Antibody substitutions at the surface of a cold-shock protein

The target is a cold-shock protein from Intrasporangiaceae: MQATVFSHAPDGATVVVTDDGLRLSAEPSVFAASGLRFLRPGQRVSITVEGSAVTRVWIVGIGDGETIG

The starting binder is an antibody Fv: VH: QVQLVQSGAEVKKPGASVKVSCKAFGYTFTDSVMHWVRQAPGQGLEWVGWIFPDSGLSRYAQKFQGRVTMTRDTSISTAYMELSRLRSDDTAVYYCARDSDSDYGSLDSWGQGTMVTVSS VL: DIQMTQSPSSVSASVGDRVTIACQASQYINNYLNWYQQRPGKAPQLLIYKASSLQSGVPSRFSGSGSGTDFTLTINSLQPEDFATYYCQQIQRDPFTFGGGTKLEIK

Computed backbone of the complex, before any changes:
Amino acid sequence: MQATVFSHAPDGATVVVTDDGLRLSAEPSVFAASGLRFLRPGQRVSITVEGSAVTRVWIVGIGDGETIG
Amino acid sequence: QVQLVQSGAEVKKPGASVKVSCKAFGYTFTDSVMHWVRQAPGQGLEWVGWIFPDSGLSRYAQKFQGRVTMTRDTSISTAYMELSRLRSDDTAVYYCARDSDSDYGSLDSWGQGTMVTVSS
Amino acid sequence: DIQMTQSPSSVSASVGDRVTIACQASQYINNYLNWYQQRPGKAPQLLIYKASSLQSGVPSRFSGSGSGTDFTLTINSLQPEDFATYYCQQIQRDPFTFGGGTKLEIK
Repeated sequence: MQATVFSHAPDGATVVVTDDGLRLSAEPSVFAASGLRFLRPGQRVSITVEGSAVTRVWIVGIGDGETIG
Repeated sequence: QVQLVQSGAEVKKPGASVKVSCKAFGYTFTDSVMHWVRQAPGQGLEWVGWIFPDSGLSRYAQKFQGRVTMTRDTSISTAYMELSRLRSDDTAVYYCARDSDSDYGSLDSWGQGTMVTVSS
Repeated sequence: DIQMTQSPSSVSASVGDRVTIACQASQYINNYLNWYQQRPGKAPQLLIYKASSLQSGVPSRFSGSGSGTDFTLTINSLQPEDFATYYCQQIQRDPFTFGGGTKLEIK
């Protein structure tokens, strides 16, 4: 599903907001596995969710180690 | 030090529009989400919406959808909230508040507030 | 929308007292709850975020607890400057709703 990055901590902890306004959190390990270098508030991302936890985050069309920002 | 300085008080008639400004100091304006919150006299706080200053992307509480527009000018580090088709129950102090960049949803700095009075 | 119910709506207490303020969410909000203090005629100030984390510069006599739907703000050893109205806010889902407030009056 699509979401917008709301905050991104130095340790990689990331908060996203879904298009229907739901806050979801990604643990630092989820960001570390994404291959993204950093995220900024307002960036659009794709996510996979299990229950209330984000399990994967990526940007469509961005390869490993690439970021938008 | 983070500081948010808002525009002065406004007196409006029903049906008019108002645009409140919020100038940011002491941080990189585009790094933090800006929220707008209002408070009717003697009442509690009501969330209006937020804007990402970098992209201009915004979201509004549904009750304001279609009447509120949030914008910004990044060249002068200023956020704006415009509310149209004003009615008497829009009389409130309108605050801008900065979201924390370390933990989402924490409104860690607030403007001084702008009183908007709507009366016939 | 997630409704936030605060209780009591007002409380009178003496300097040195311990005061507790409750906040209840209409839906599960994890620990995504903030507490604010608002002194008369002033903007709100953040006290506590993520239910229990103390904002920088806030005295340690303030503490927050709870998760899920039931939350508490505690002020240990009430001081004269603590005369204010206190608001909780959920940030689980927009609109990011506030509680109705608790007015703390010093006897």

Numbering runs sequentially along each chain, not by an antibody scheme. The site lies mostly on strands. Heavy-chain V33, W50, F52, D99 and Y104 surround target F6, while the light chain meets target D20 through R23, and S25. All structures and binding effects here are computed, not measured, and may be mistaken.

Each design modifies the incumbent, the best design so far. Its substitutions carry forward only if it becomes the new incumbent.

Light-chain R93V + D94H is predicted to impair binding. In the incumbent, light-chain R93 forms a salt bridge with target D20, and D94 pairs its backbone with target G21. Both charges are removed, but the variant has no reliable pose to show which change matters.

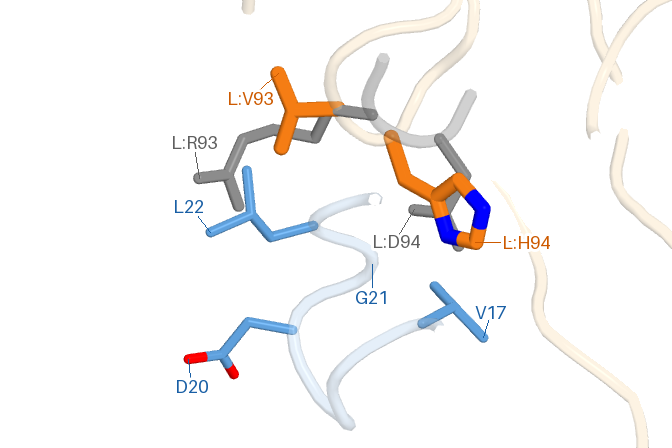
Light-chain R93V + D94H near target V17, D20, G21 and L22, with old side chains gray, new ones orange and target residues blue. Each close-up shows one of several predicted models, with close polar atoms joined by dashes; the description keeps to bonds found in a majority of the models.

With heavy-chain D99L + light-chain R93K, predicted affinity decreases sharply. The aspartate originally rests against target F6. Leucine might seem suited to that ring, and lysine keeps a positive charge for target D20, yet the model cannot place this antibody with confidence.

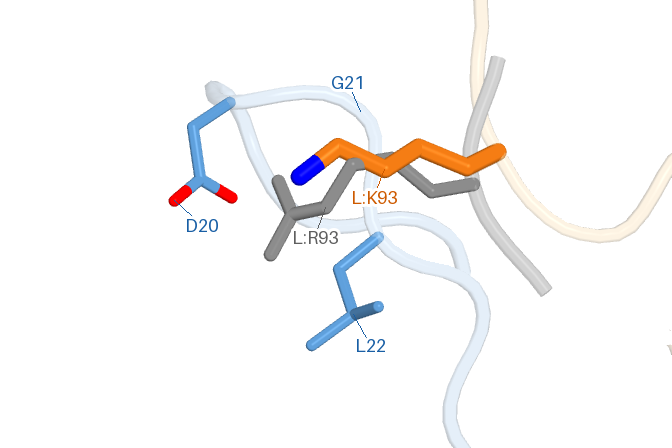
Light-chain R93K beside target D20, G21 and L22.

Heavy-chain D54N + light-chain Y32N + R93S is a much poorer predicted binder. Heavy-chain D54 has no steady contact, whereas light-chain Y32 lies against target R23 and hydrogen-bonds to target S25. Losing that ring may contribute, although the new binding arrangement is uncertain.

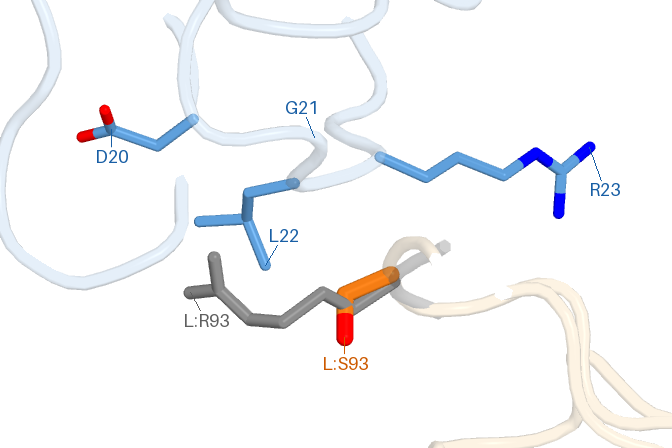
Light-chain R93S beside target D20 through R23.

Light-chain I91P + R93G gives a large predicted loss. These positions flank light-chain Q92, which pairs its backbone with target R23. Proline restricts a backbone and glycine loosens it, so they could disturb this pairing, but no dependable pose confirms that.

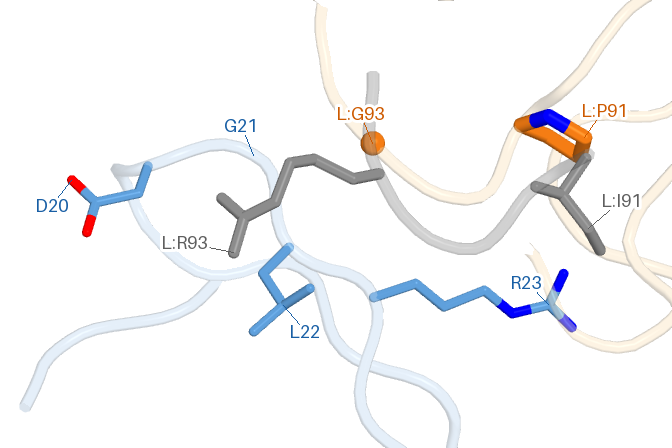
Light-chain I91P + R93G near target D20 through R23.

For heavy-chain H35L + Y104E, predicted binding is weaker. The histidine only grazes target F6, while the tyrosine covers target F6 and V15. The variant's placement is unresolved, but a carboxylate is plausibly a poor match for that nonpolar patch.

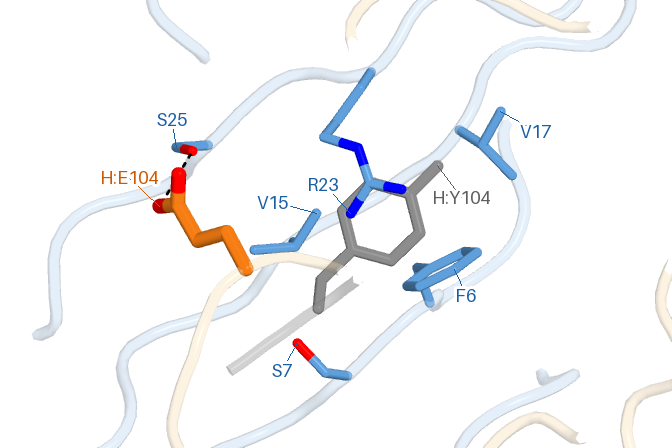
Heavy-chain Y104E near target F6, V15, V17 and R23.

Heavy-chain S102R + light-chain D94E is predicted to improve binding. Neither serine nor arginine makes a steady contact at heavy-chain 102, and light-chain E94 keeps the aspartate's packing and backbone hydrogen bond with target G21. These contacts do not explain the gain. The design becomes the incumbent.

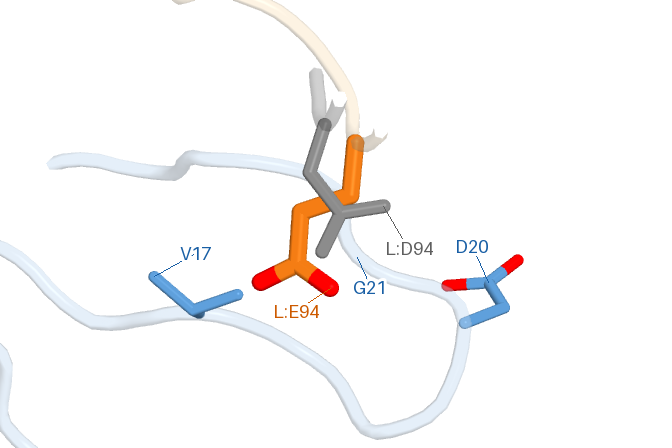
Light-chain D94E beside target V17, D20 and G21.

Heavy-chain D54Y + light-chain Y32Q + E94N makes predicted binding much weaker. In this incumbent, heavy-chain D54 forms a salt bridge with target R40. The design removes that acid, the ring against target R23 and the charge beside target G21. Without a trustworthy pose, their effects remain unclear.

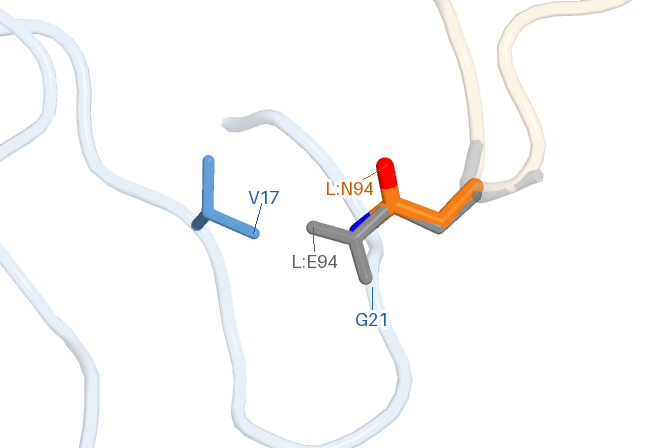
Light-chain E94N beside target V17 and G21.

Heavy-chain D101A + light-chain Y32N + R93Y brings a predicted loss. Heavy-chain 101 still only brushes target S7. Light-chain N32 hydrogen-bonds to target R23 but loses the ring's packing and its bond to target S25. Light-chain Y93 lies against target D20 and L22 without a salt bridge. Heavy-chain D54, L57 and D99 also lose their contacts, so the effects spread across the interface.

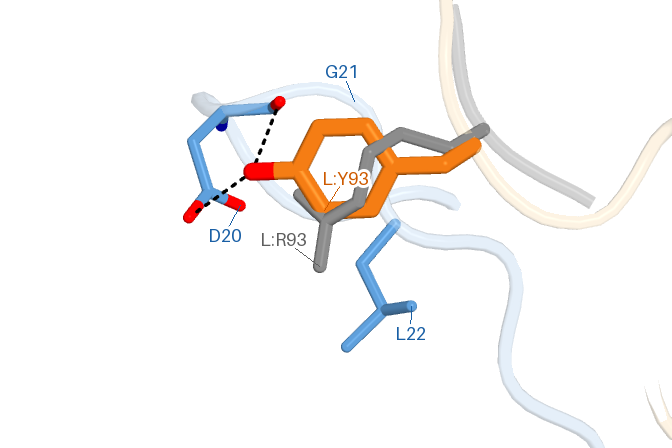
Light-chain R93Y beside target D20, G21 and L22.

With heavy-chain H35M + W50F + F52S, predicted affinity decreases. The new methionine and phenylalanine both touch target F6, and the serine hydrogen-bonds to the backbone of target P41 and G42. Further packing appears nearby, but heavy-chain F52 no longer spans target T4, F6, P41 and G42. That broad aromatic cover may be worth more than the added contacts.

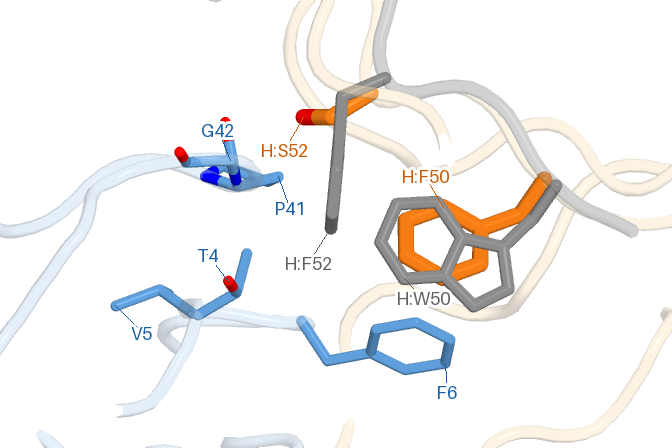
Heavy-chain W50F + F52S near target T4, F6, P41 and G42.

Light-chain R93S + F96L is a better predicted binder and becomes the incumbent. Serine gives up the salt bridge to target D20 and the packing against target L22, while leucine loses the phenylalanine's glancing contacts with target G21 and R23. Heavy-chain D54, L57 and R59 lose contacts too, and light-chain K50 now sits near the like charge of target R23. None of this explains the gain, but the bridge to target D20 is evidently dispensable here. R93S also appeared in an earlier predicted loss, so a combination's outcome cannot be assigned to each member.

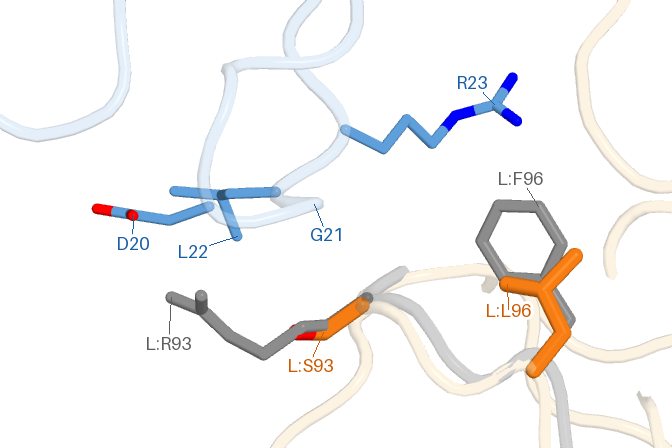
Light-chain R93S + F96L near target D20 through R23.

With heavy-chain D101A + Y104F + light-chain I91S, predicted affinity increases. Heavy-chain F104 keeps the ring against target F6, V17 and R23, although a backbone hydrogen bond to that arginine disappears. The new alanine and serine remain marginal contacts. Elsewhere, heavy-chain R59 gains a salt bridge to target D19, the heavy-chain R102 backbone hydrogen-bonds to target S7, and light-chain Y32 hydrogen-bonds to target R23. The loops may settle into a better fit, though no single substitution can take credit. This design is the new incumbent.

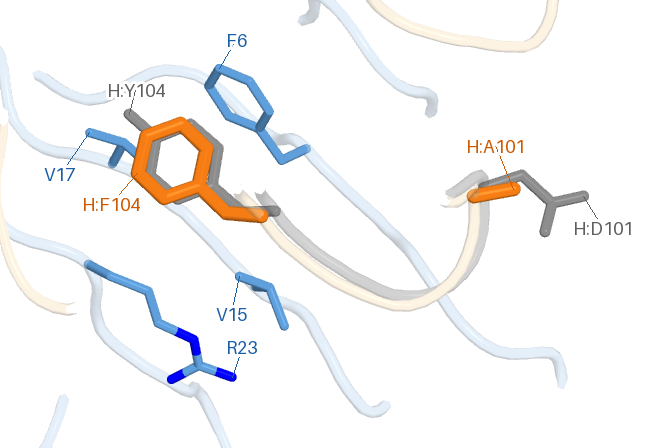
Heavy-chain D101A + Y104F near target F6, V15, V17 and R23.

Heavy-chain L57T + R102S + light-chain Q92Y is predicted to impair binding severely. The leucine only skims target T4 and R44, while the arginine and glutamine use their backbones to bond to target S7 and R23, respectively. New side chains could displace those backbones, but the modelled complex is too uncertain to tell.

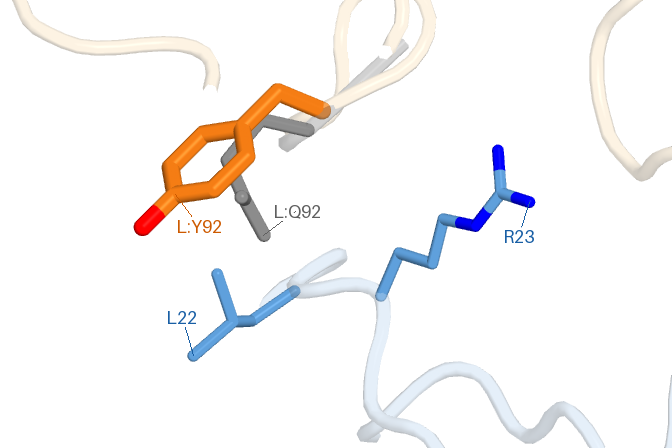
Light-chain Q92Y beside target L22 and R23.

Heavy-chain V33L + F52N + F104E produces a large predicted loss. All three original residues press against target F6. Exchanging both rings for polar groups while enlarging the valine probably dismantles this hydrophobic enclosure, and no convincing pose emerges.

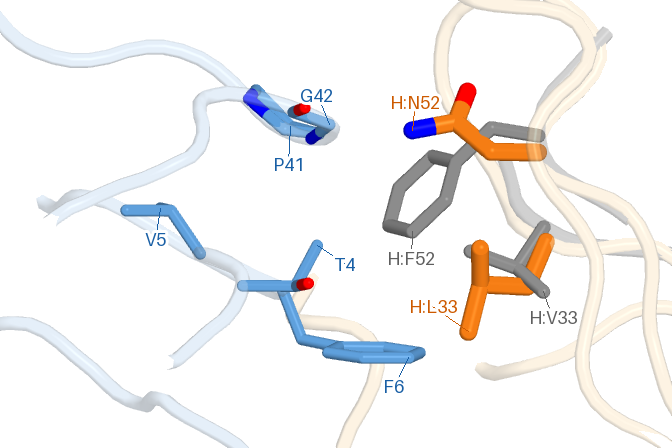
Heavy-chain V33L + F52N, overlaid on the incumbent's pose, near target T4, F6, P41 and G42.

For heavy-chain D54W + light-chain Q92E, predicted binding is far weaker. The aspartate has no steady contact in this incumbent, but the glutamine hydrogen-bonds to the backbone of target R23. Glutamate has a similar shape yet lacks the amide's hydrogen-bond donor. That may matter, as may the bulky tryptophan; the pose is unresolved.

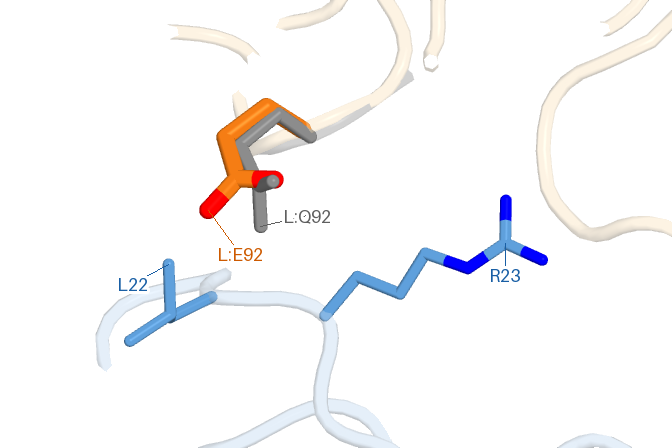
Light-chain Q92E beside target L22 and R23.

Heavy-chain L57A + light-chain Y32N is a far poorer predicted binder. The leucine is peripheral, so suspicion falls on losing the tyrosine that both supports and hydrogen-bonds to target R23. However, this variant cannot be placed reliably, whereas one earlier Y32N design could, so context probably matters.

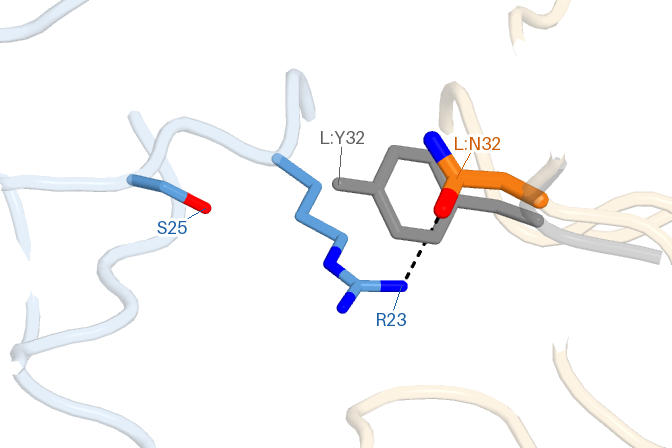
Light-chain Y32N beside target R23 and S25.

With heavy-chain R59Y + D103P, predicted affinity decreases greatly. In the incumbent, the arginine pairs with target D19 and bonds to the backbone of target T18, while the aspartate pairs with target R23 and touches target V15. Neither replacement can form a salt bridge, and proline may also distort the loop, though the resulting geometry is uncertain.

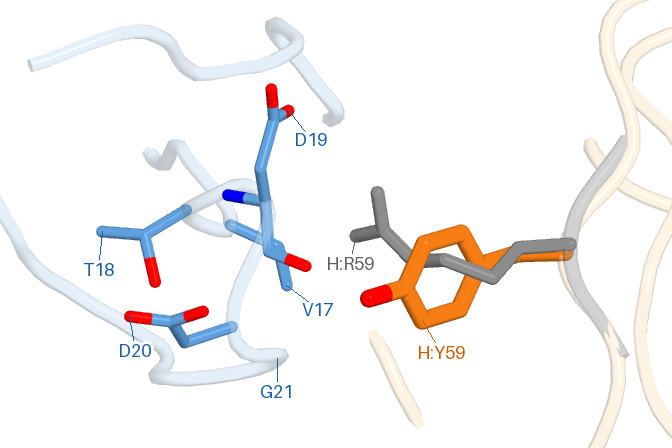
Heavy-chain R59Y, overlaid on the incumbent's pose, near target V17 through G21.

Heavy-chain R59N + light-chain S93N gives a predicted loss. Light-chain 93 remains a glancing contact, while heavy-chain N59 no longer engages target T18 or D19. Losing arginine's reach and charge is the likelier cause, even though this also removes a like charge near target R44.

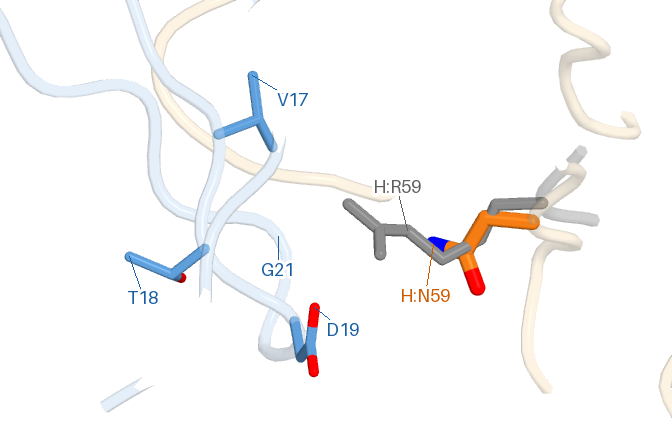
Heavy-chain R59N near target V17, T18, D19 and G21.

Heavy-chain F104T + light-chain Y32H + S93A leaves predicted binding much weaker. The serine hardly meets target G21, but both original rings lie against target R23, and the phenylalanine also covers target F6 and V17. Smaller replacements probably leave that surface less covered, although no reliable pose shows this.

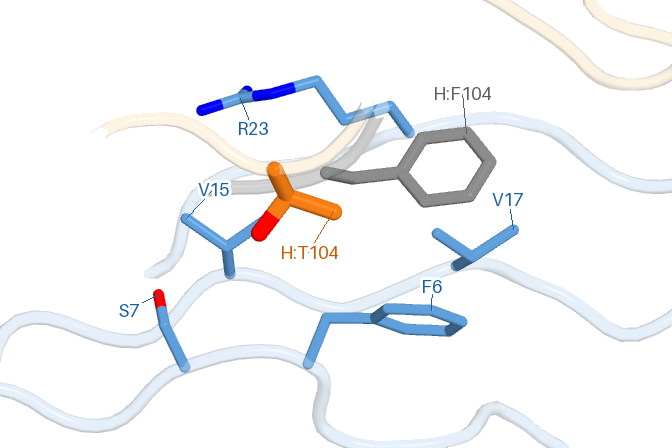
Heavy-chain F104T, overlaid on the incumbent's pose, near target F6, V15, V17 and R23.

The best design overall carries heavy-chain D101A + S102R + Y104F and light-chain I91S + R93S + D94E + F96L. It has a confidently modelled interface and is a far better predicted binder than the start: VH: QVQLVQSGAEVKKPGASVKVSCKAFGYTFTDSVMHWVRQAPGQGLEWVGWIFPDSGLSRYAQKFQGRVTMTRDTSISTAYMELSRLRSDDTAVYYCARDSARDFGSLDSWGQGTMVTVSS VL: DIQMTQSPSSVSASVGDRVTIACQASQYINNYLNWYQQRPGKAPQLLIYKASSLQSGVPSRFSGSGSGTDFTLTINSLQPEDFATYYCQQSQSEPLTFGGGTKLEIK

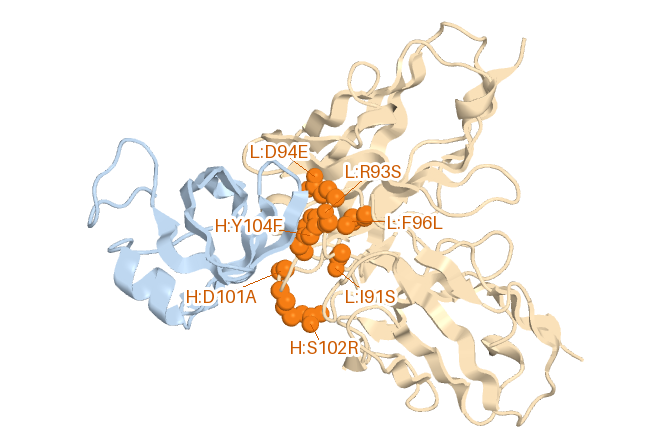
The final complex, with the target pale blue, the binder pale orange and side chains that differ from the start as orange spheres.

The predictions favor a hydrophobic enclosure for target F6, built from heavy-chain V33 and aromatic rings at heavy-chain 50, 52 and 104, the last of which needs no hydroxyl. Around it, they favor a long positive side chain at heavy-chain 59 for target D19, and an acid at heavy-chain 103 together with light-chain Y32 for target R23. Light-chain Q92 and E94 supply backbone pairing with target R23 and G21, while light-chain 93 can be a small serine, at least alongside light-chain L96.

The predictions disfavor replacing the central rings with small or charged groups, removing the salt-bridge partners of target D19 and R23, and placing proline in the contact loops. Because every design changes several residues, these preferences for individual positions remain inferences.